A nanobody against the GTP-binding protein Era

The starting design was a 124-residue nanobody (VHH) modelled against the GTP-binding protein Era from Alphaproteobacteria. It sat with all three CDRs on a target helix and the loops and strands beside it. Every structure and binding effect described here was computed, and none was measured.

Target sequence: MTEPRVKSELWVKAQLRLCDMAFLPAVVVRRGDPDAGLVLIKVNRLGRGCELLGRRFNDDGERVWTVIAGGSEPESEASCDAYIARELQIDTDLWVIEIEDAQGQYKPDGQEPLRQKPRS

Starting nanobody sequence: EVQLVESGGGVVQPGRSLRLSCAASGFTIDFQFMHWVRQAPGKGLEWIGNILDPELTDYNPSLKSLVTISRDDSTNTLYLQMNSLRAEDTAIYYCAKVGPTSRPRIGKGKFHYWGKGTLVTVSS

Predicted complex (target, then binder):
């Protein structure tokens, strides 16, 4: 935590506004701690997969948005939901947002999230 | 059960002001972008504007000088203030919400919850 951070509630409201301006349905599934709650973003492609986004440290020690669950598979929404359920059991301060985005318009902080490809 | 009920419409003379209300039940409007939309006779839907909280509002640029959207979280009510009304403002006015809270994934249309509307007639 080497830089000033926006309070989580304010950041969440900014994301909701971006989605509303783009006519992407967005809902706060779980309200978290307004000051410092971590945020998970479930991006539902409506039949083209579902990805869960969370901030993770990269090799340079920066927190970047990363696809942490899901993908393009038929079970991807269930995988995202299972991940969320486990996290909510251990982090009572967690925010969860769901966005319906069939066309891939949503990018948190305007950045394409990091995706790790399978090895091979 | 989610419901949106608009009220405050009626016949009004040109140049007058009118405030419409939208009472929400079955959910709280907190952390929900709420919208006003209207439909004039024989026309398509026209977006008026939205609000998330008192500091986060947006308006259709063509209507921005004529309307103000507000909300009262304690009564779970959305408002539309309209000023300097003209005959072209005759329409059914709806409040609306983007995104379901517990519906199947259909992904169709931009607003999933609508009120029944309130008719405003501006008659000279």
């Amino acid at each position: 935590m080497t830089e000033p951070r926006v309070k989580s509630e304010l950041w969440v409201k900014a994301q909701l506004r971006l989605c509303d301006m783009a006519f992407l349905p967005a809902v706060v599934v779980r309200r978290g701690d307004p000051d410092a709650g971590l945020v998970l973003i479930k991006v539902n492609r409506l039949g083209r997969g579902c990805e869960l986004l969370g901030r993770r440290f990269n090799d340079d020690g920066e927190r970047v948005w990363t696809v942490i669950a899901g993908g393009s598979e038929p079970e991807s929404e269930a995988s995202c939901d299972a991940y969320i359920a486990r996290e909510l059991q251990i982090d009572t301060d967690l925010w969860v947002i769901e966005i319906e985005d069939a066309q891939g318009q949503y990018k948190p902080d305007g950045q394409e999230p990091l995706r790790q490809k399978p090895r091979s | 059960e989610v419901q949106l009920v608009e009220s405050g419409g009626g016949v009004v003379q040109p140049g007058r002001s009118l405030r419409l209300s939208c009472a929400a039940s079955g959910f709280t409007i907190d952390f929900q972008f709420m919208h006003w939309v209207r439909q004039a006779p024989g026309k398509g839907l026209e977006w008026i504007g939205n609000i998330l909280d008192p500091e986060l509002t947006d308006y259709n640029p063509s209507l921005k000088s004529l309307v103000t959207i507000s909300r009262d979280d304690s009564t779970n009510t959305l408002y539309l203030q309209m000023n300097s009304l003209r005959a072209e403002d005759t329409a059914i006015y709806y409040c609306a919400k983007v995104g379901p809270t517990s519906r199947p994934r259909i992904g169709k249309g931009k607003f999933h919850y609508w009120g029944k509307g309130t008719l405003v007639t501006v008659s000279s």

Residues are numbered sequentially along each chain, without an antibody numbering scheme. In CDR1, D30 formed a salt bridge with target R31, and F31 nestled among target E9, K13, L16, V28, R31 and W95. Binder F33 lay against L16, R17 and D20 of the target helix, while binder H35 and N50 hydrogen-bonded to that same D20. In CDR2, L52 and D53 met target K13, and L56 and D58 met target R17, each pair supplying packing and a salt bridge. In CDR3, V98 rested on target P25. Each step below was made from, and compared with, the baseline, meaning the best design up to that point.

Step 1, L56E in CDR2, was predicted to weaken binding. The leucine had packed against target R17, and the glutamate variant could not be placed confidently on the target. An acid beside an arginine looks attractive, but it may have cost nonpolar contact while bringing negative charge toward target D20. L56 was retained.

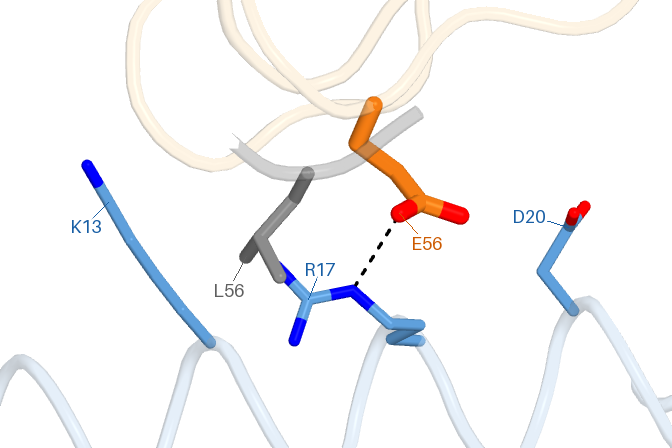
L56E near target K13, R17 and D20, with the old side chain in gray, the new one in orange and target residues in blue. Here and below, any dashes link polar atoms that lie close in one sampled model; the discussion ignores those that don't recur across predictions.

Step 2, L52Q in CDR2, scored below the baseline and was set aside. L52 had leaned on target K13, whereas glutamine left the binding geometry uncertain. Lysine carries its charge at the end of a hydrocarbon stem, and leucine probably suited that stem better than a polar amide did.

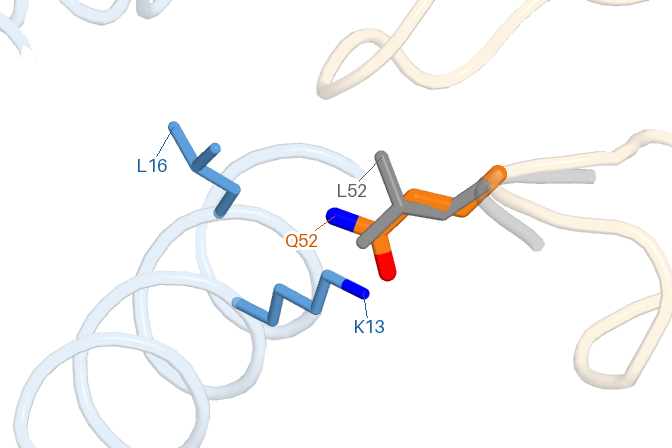
L52Q beside target K13 and L16.

In step 3, the CDR3 mutation K110L was inferior by the score, so the starting design remained the baseline. The lysine had only grazed target F23. Leucine might seem a more natural neighbor for an aromatic ring, but the variant yielded no reliable pose from which to explain the result.

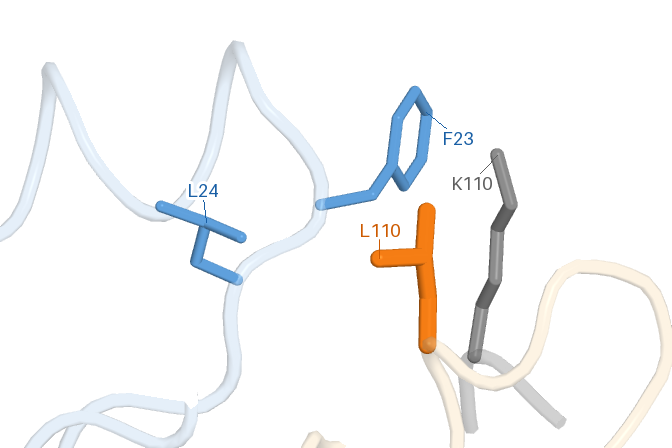
K110L near target F23 and L24, with the variant laid onto the earlier design's pose.

Step 4, K110F at the same position, was predicted to strengthen binding. Where lysine had brushed target F23, phenylalanine packed along the loop of F23, L24 and P25. The nanobody also shifted, bringing its P100 onto target V29 and letting its T101 hydrogen-bond to target E98, partly through backbone. The gain may have come both from covering a nonpolar loop and from this resettling of CDR3. The variant became the baseline.

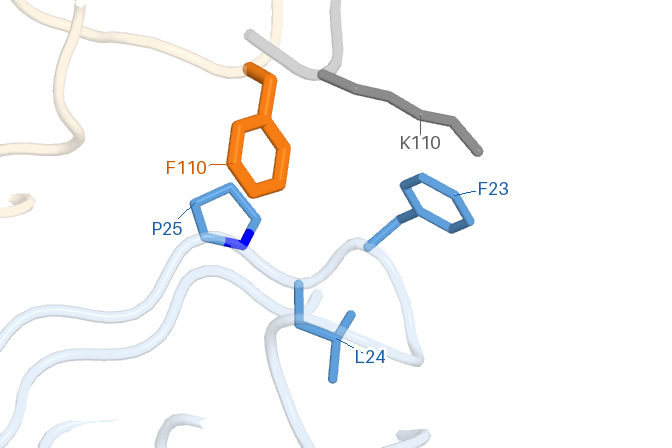
K110F with target F23, L24 and P25.

Step 5, F110M, was predicted to be deleterious. The ring's contacts with target F23, L24 and P25 gave way to a complex that could not be modelled with confidence. Methionine is nonpolar too, but its flexible chain may have been unable to hold the arrangement that the flat ring supported. The baseline kept F110.

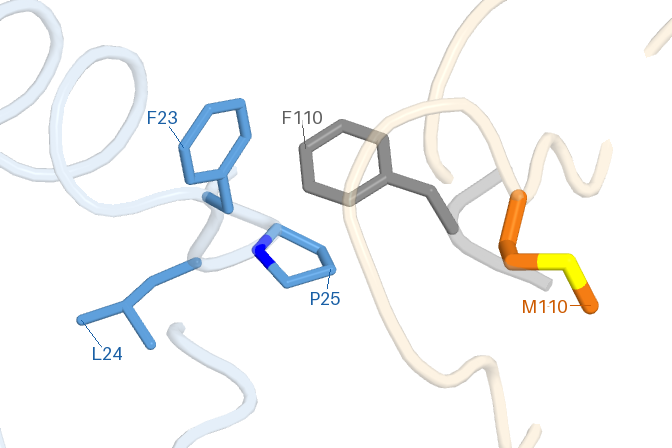
F110M alongside target F23, L24 and P25.

Step 6, D58M in CDR2, scored about level with the baseline. In the shifted pose, D58 lay close to the like charge of target D20, and methionine replaced that encounter with packing on target R17. The exchange looked chemically sensible, and the contacts do not explain why it brought no gain. It was not carried forward.

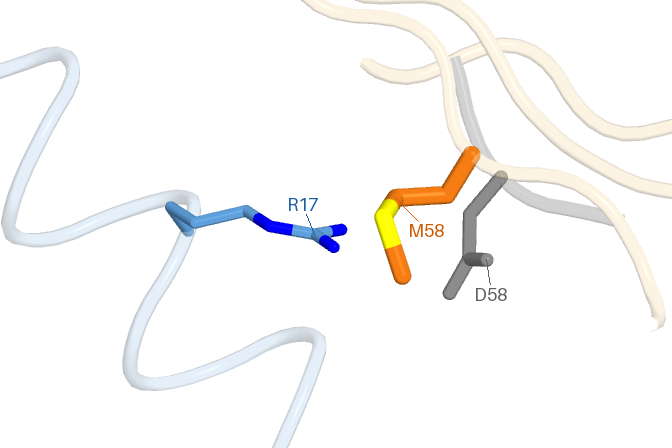
D58M next to target R17.

In step 7, F110G scored above the baseline and replaced it. Glycine gave up the packing on target F23, L24 and P25, keeping only a faint touch on F23, and the pose moved again. Binder H35 regained its hydrogen bond to target D20, and binder V98 and F111 settled onto target F23. Meanwhile binder F31, P100 and T101 lost packing on target V12, V29 and N44, respectively. Removing the side chain, or freeing the backbone, perhaps let neighboring residues cover the target loop in a better overall fit.

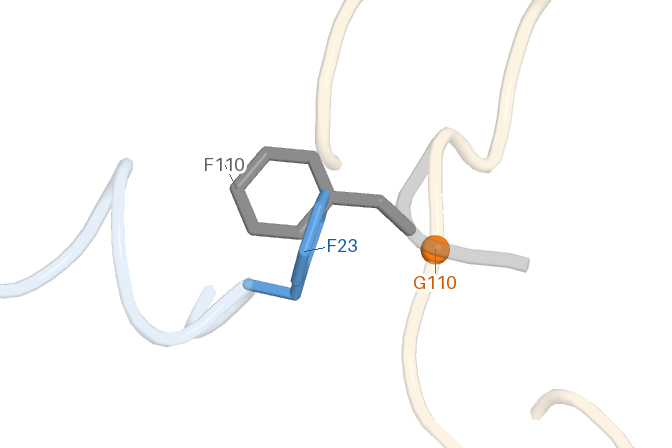
F110G near target F23, with the old binder laid onto the new pose.

Step 8, V98L in CDR3, was predicted to be neutral. Valine had contacted target F23, L24 and P25. Leucine kept F23 and P25 but not L24, and binder F111 came away from F23. Either aliphatic side chain apparently served on this nonpolar patch, with no reward for the extra carbon, and V98 stayed.

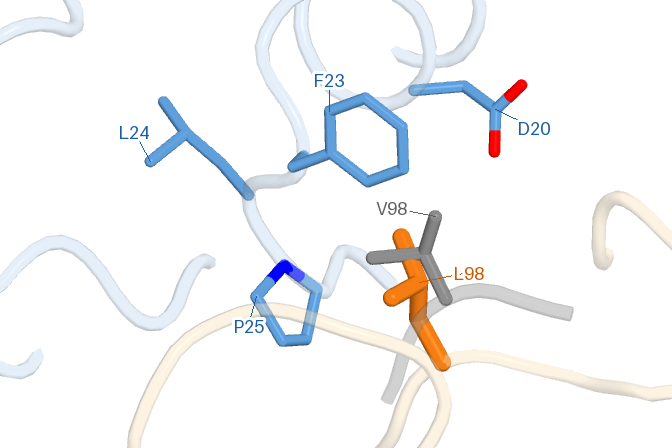
V98L among target D20, F23, L24 and P25.

Step 9 introduced S102R in CDR3, which was predicted to boost binding. Serine had made no lasting contact with the target. Arginine formed salt bridges with target E77 and E98 and a backbone hydrogen bond with E100, while binder P104 gained packing on target L46. The new charge also lay near target K42, but pairing with the acidic patch presumably outweighed that repulsion. R102 was carried forward.

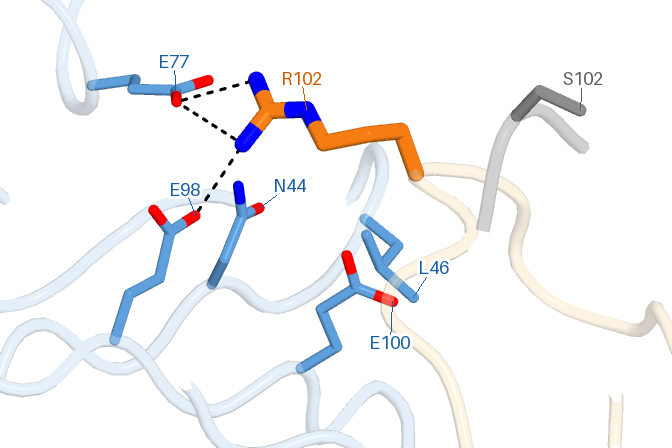
S102R with target N44, L46, E77, E98 and E100, the old binder being laid onto the new pose.

Step 10, L52W in CDR2, scored far below the baseline and was dropped. Leucine by then fitted against both K13 and L16 of the target helix, and with tryptophan no dependable pose emerged. The indole was probably too bulky for the space. Together with L52Q, this suggested a need for both nonpolar character and moderate size.

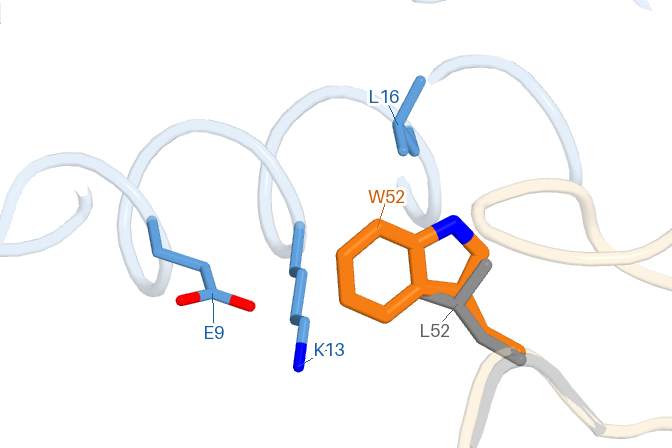
L52W near target E9, K13 and L16, with the variant laid onto the earlier design's pose.

Step 11 combined F33V in CDR1 with I106P in CDR3, and the pair was superior by the score. Valine kept the contacts with target R17 and D20 but no longer reached L16. In CDR2, L52 and L56 gained packing on target R17 and D53 on target K13, although N50 lost its hydrogen bond to target D20. Position 106 had no steady target contact before or after. A smaller residue at 33 may have let CDR2 close onto the helix, and proline may have stiffened CDR3, but neither mutation was tested alone. Both entered the baseline.

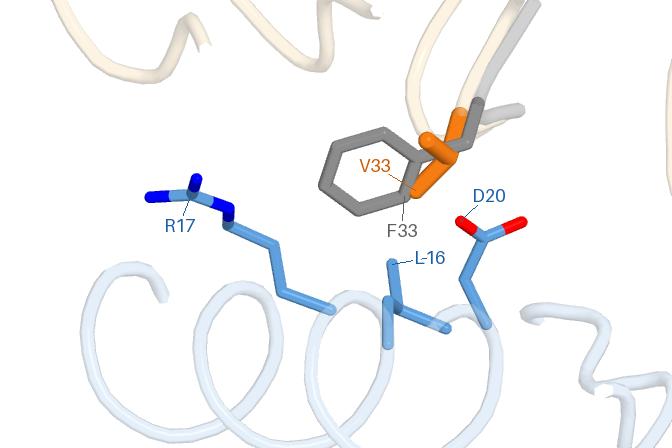
F33V facing target L16, R17 and D20.

Step 12 paired P104R with G110W, both in CDR3, and was predicted to diminish binding greatly. Arginine lost the proline's contact with target L46 and found no stable partner. Tryptophan packed on target F23, which glycine had scarcely reached, but binder F111 lost its own place there. The packing of binder D53 on target K13 and the backbone hydrogen bond from binder R102 to target E100 also disappeared. The cost could not be divided between the two mutations, and neither was kept.

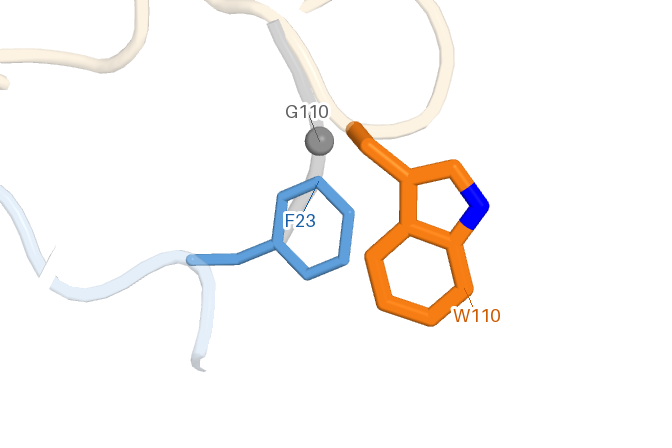
G110W beside target F23.

Step 13, V33H in CDR1, was inferior to the baseline by the score. Histidine added target L16 to the contacts with R17 and D20, and binder N50 recovered its hydrogen bond to D20. However, the CDR2 packing on target K13 and R17 gained in step 11 was lost. This return to the pattern seen with phenylalanine suggested that a ring at 33 held CDR2 slightly off the helix. V33 remained.

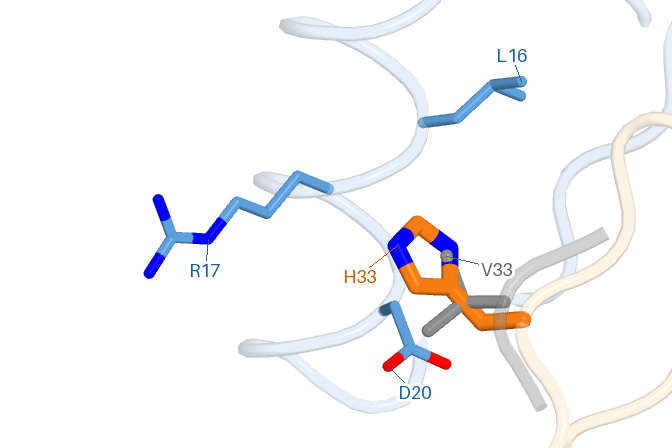
V33H with target L16, R17 and D20.

In step 14, the CDR3 mutation G110Y was predicted to weaken binding. Tyrosine, like glycine, made only glancing contact with target F23, so the contacts offered little explanation. Phenylalanine had been an improvement on lysine here, yet both it and tyrosine scored below glycine, possibly because the loop benefited from glycine's flexibility. G110 was retained.

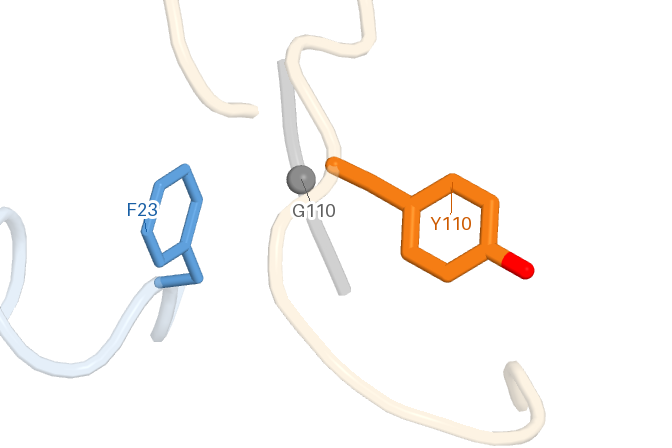
G110Y next to target F23.

Step 15 made V33H and R102K together and scored below the baseline, which stayed unchanged. H33 again reached target L16 at the expense of CDR2 packing on target K13 and R17. K102 preserved the salt bridge to target E98 and the backbone hydrogen bond to E100, but lost the bridge to E77. Arginine's broader charged group may span the two acids more easily, but V33H had been deleterious alone, so a separate penalty for lysine was not established.

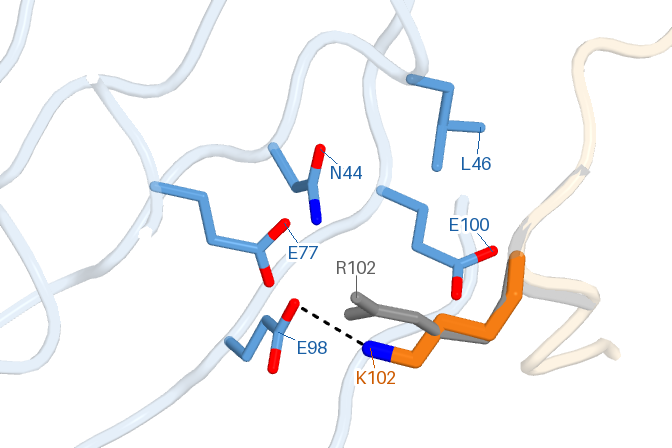
R102K among target N44, L46, E77, E98 and E100.

Step 16, D58W in CDR2, left predicted binding essentially unchanged and was not adopted. Aspartate at this stage only skimmed target R17. Tryptophan packed against that arginine, but binder V33, L52 and L56 all ceased to do so. The large ring seemed to trade existing contacts for its own.

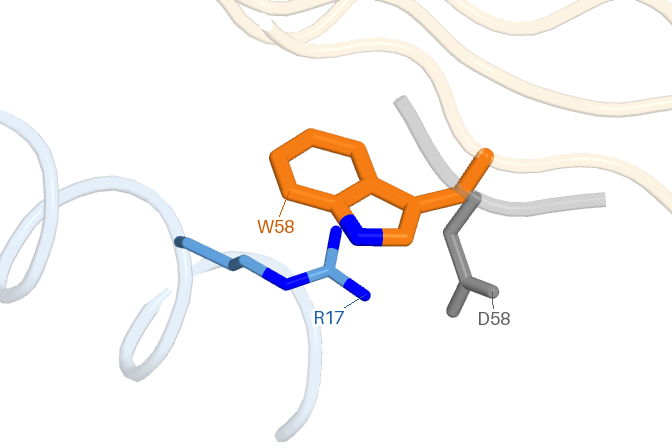
D58W beside target R17.

Step 17, P104L in CDR3, was predicted to be deleterious, and P104 was kept. Proline had rested on target L46, whereas leucine made no persistent contact. As in step 12, binder R102 lost its backbone hydrogen bond to target E100, and binder D53 its packing on target K13. Since another nonpolar residue could not substitute, proline's restraint on the backbone probably helped to shape this stretch of the loop.

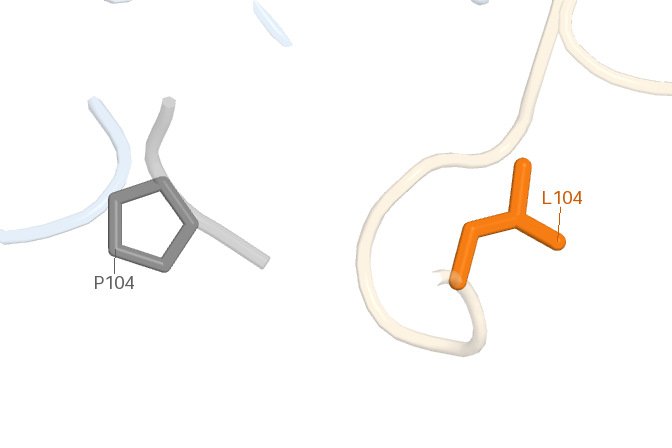
P104L with the old binder laid onto the new pose and no target residue near enough to draw.

The best design overall was the baseline set in step 11. It differed from the start by F33V, S102R, I106P and K110G, the last reached by way of phenylalanine. It scored far above the starting design, and its interface was predicted with confidence.

Final nanobody sequence: EVQLVESGGGVVQPGRSLRLSCAASGFTIDFQVMHWVRQAPGKGLEWIGNILDPELTDYNPSLKSLVTISRDDSTNTLYLQMNSLRAEDTAIYYCAKVGPTRRPRPGKGGFHYWGKGTLVTVSS

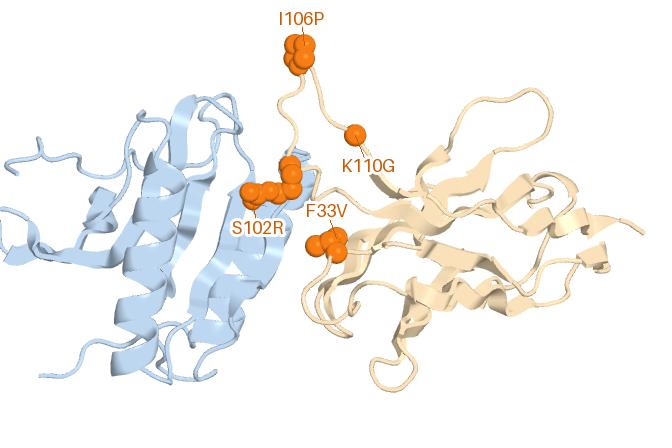
The whole final complex, with the target in pale blue, the binder in pale orange and the side chains that differ from the start as orange spheres.

On the target helix, the predictions favored compact nonpolar side chains: binder L52 and L56 against target K13 and R17, with V33 rather than histidine beside them. Binder F31 in its cluster of target side chains, the salt bridges from D30 to target R31 and D53 to target K13, and the hydrogen bond from H35 to target D20 completed this side of the interface, although those binder positions were never varied. Position 58 accepted methionine or tryptophan without benefit.

In CDR3, the predictions favored arginine at 102 reaching target E77 and E98, and proline at 104 over target L46. The target loop at F23 and P25 was best covered by an aliphatic residue at 98 together with binder F111 and H112, with glycine at 110. Proline at 106 was compatible, though its own contribution remained unknown. The predictions argued against a polar or very large residue at 52, an acid at 56, replacing P104, and putting a bulky side chain in place of G110.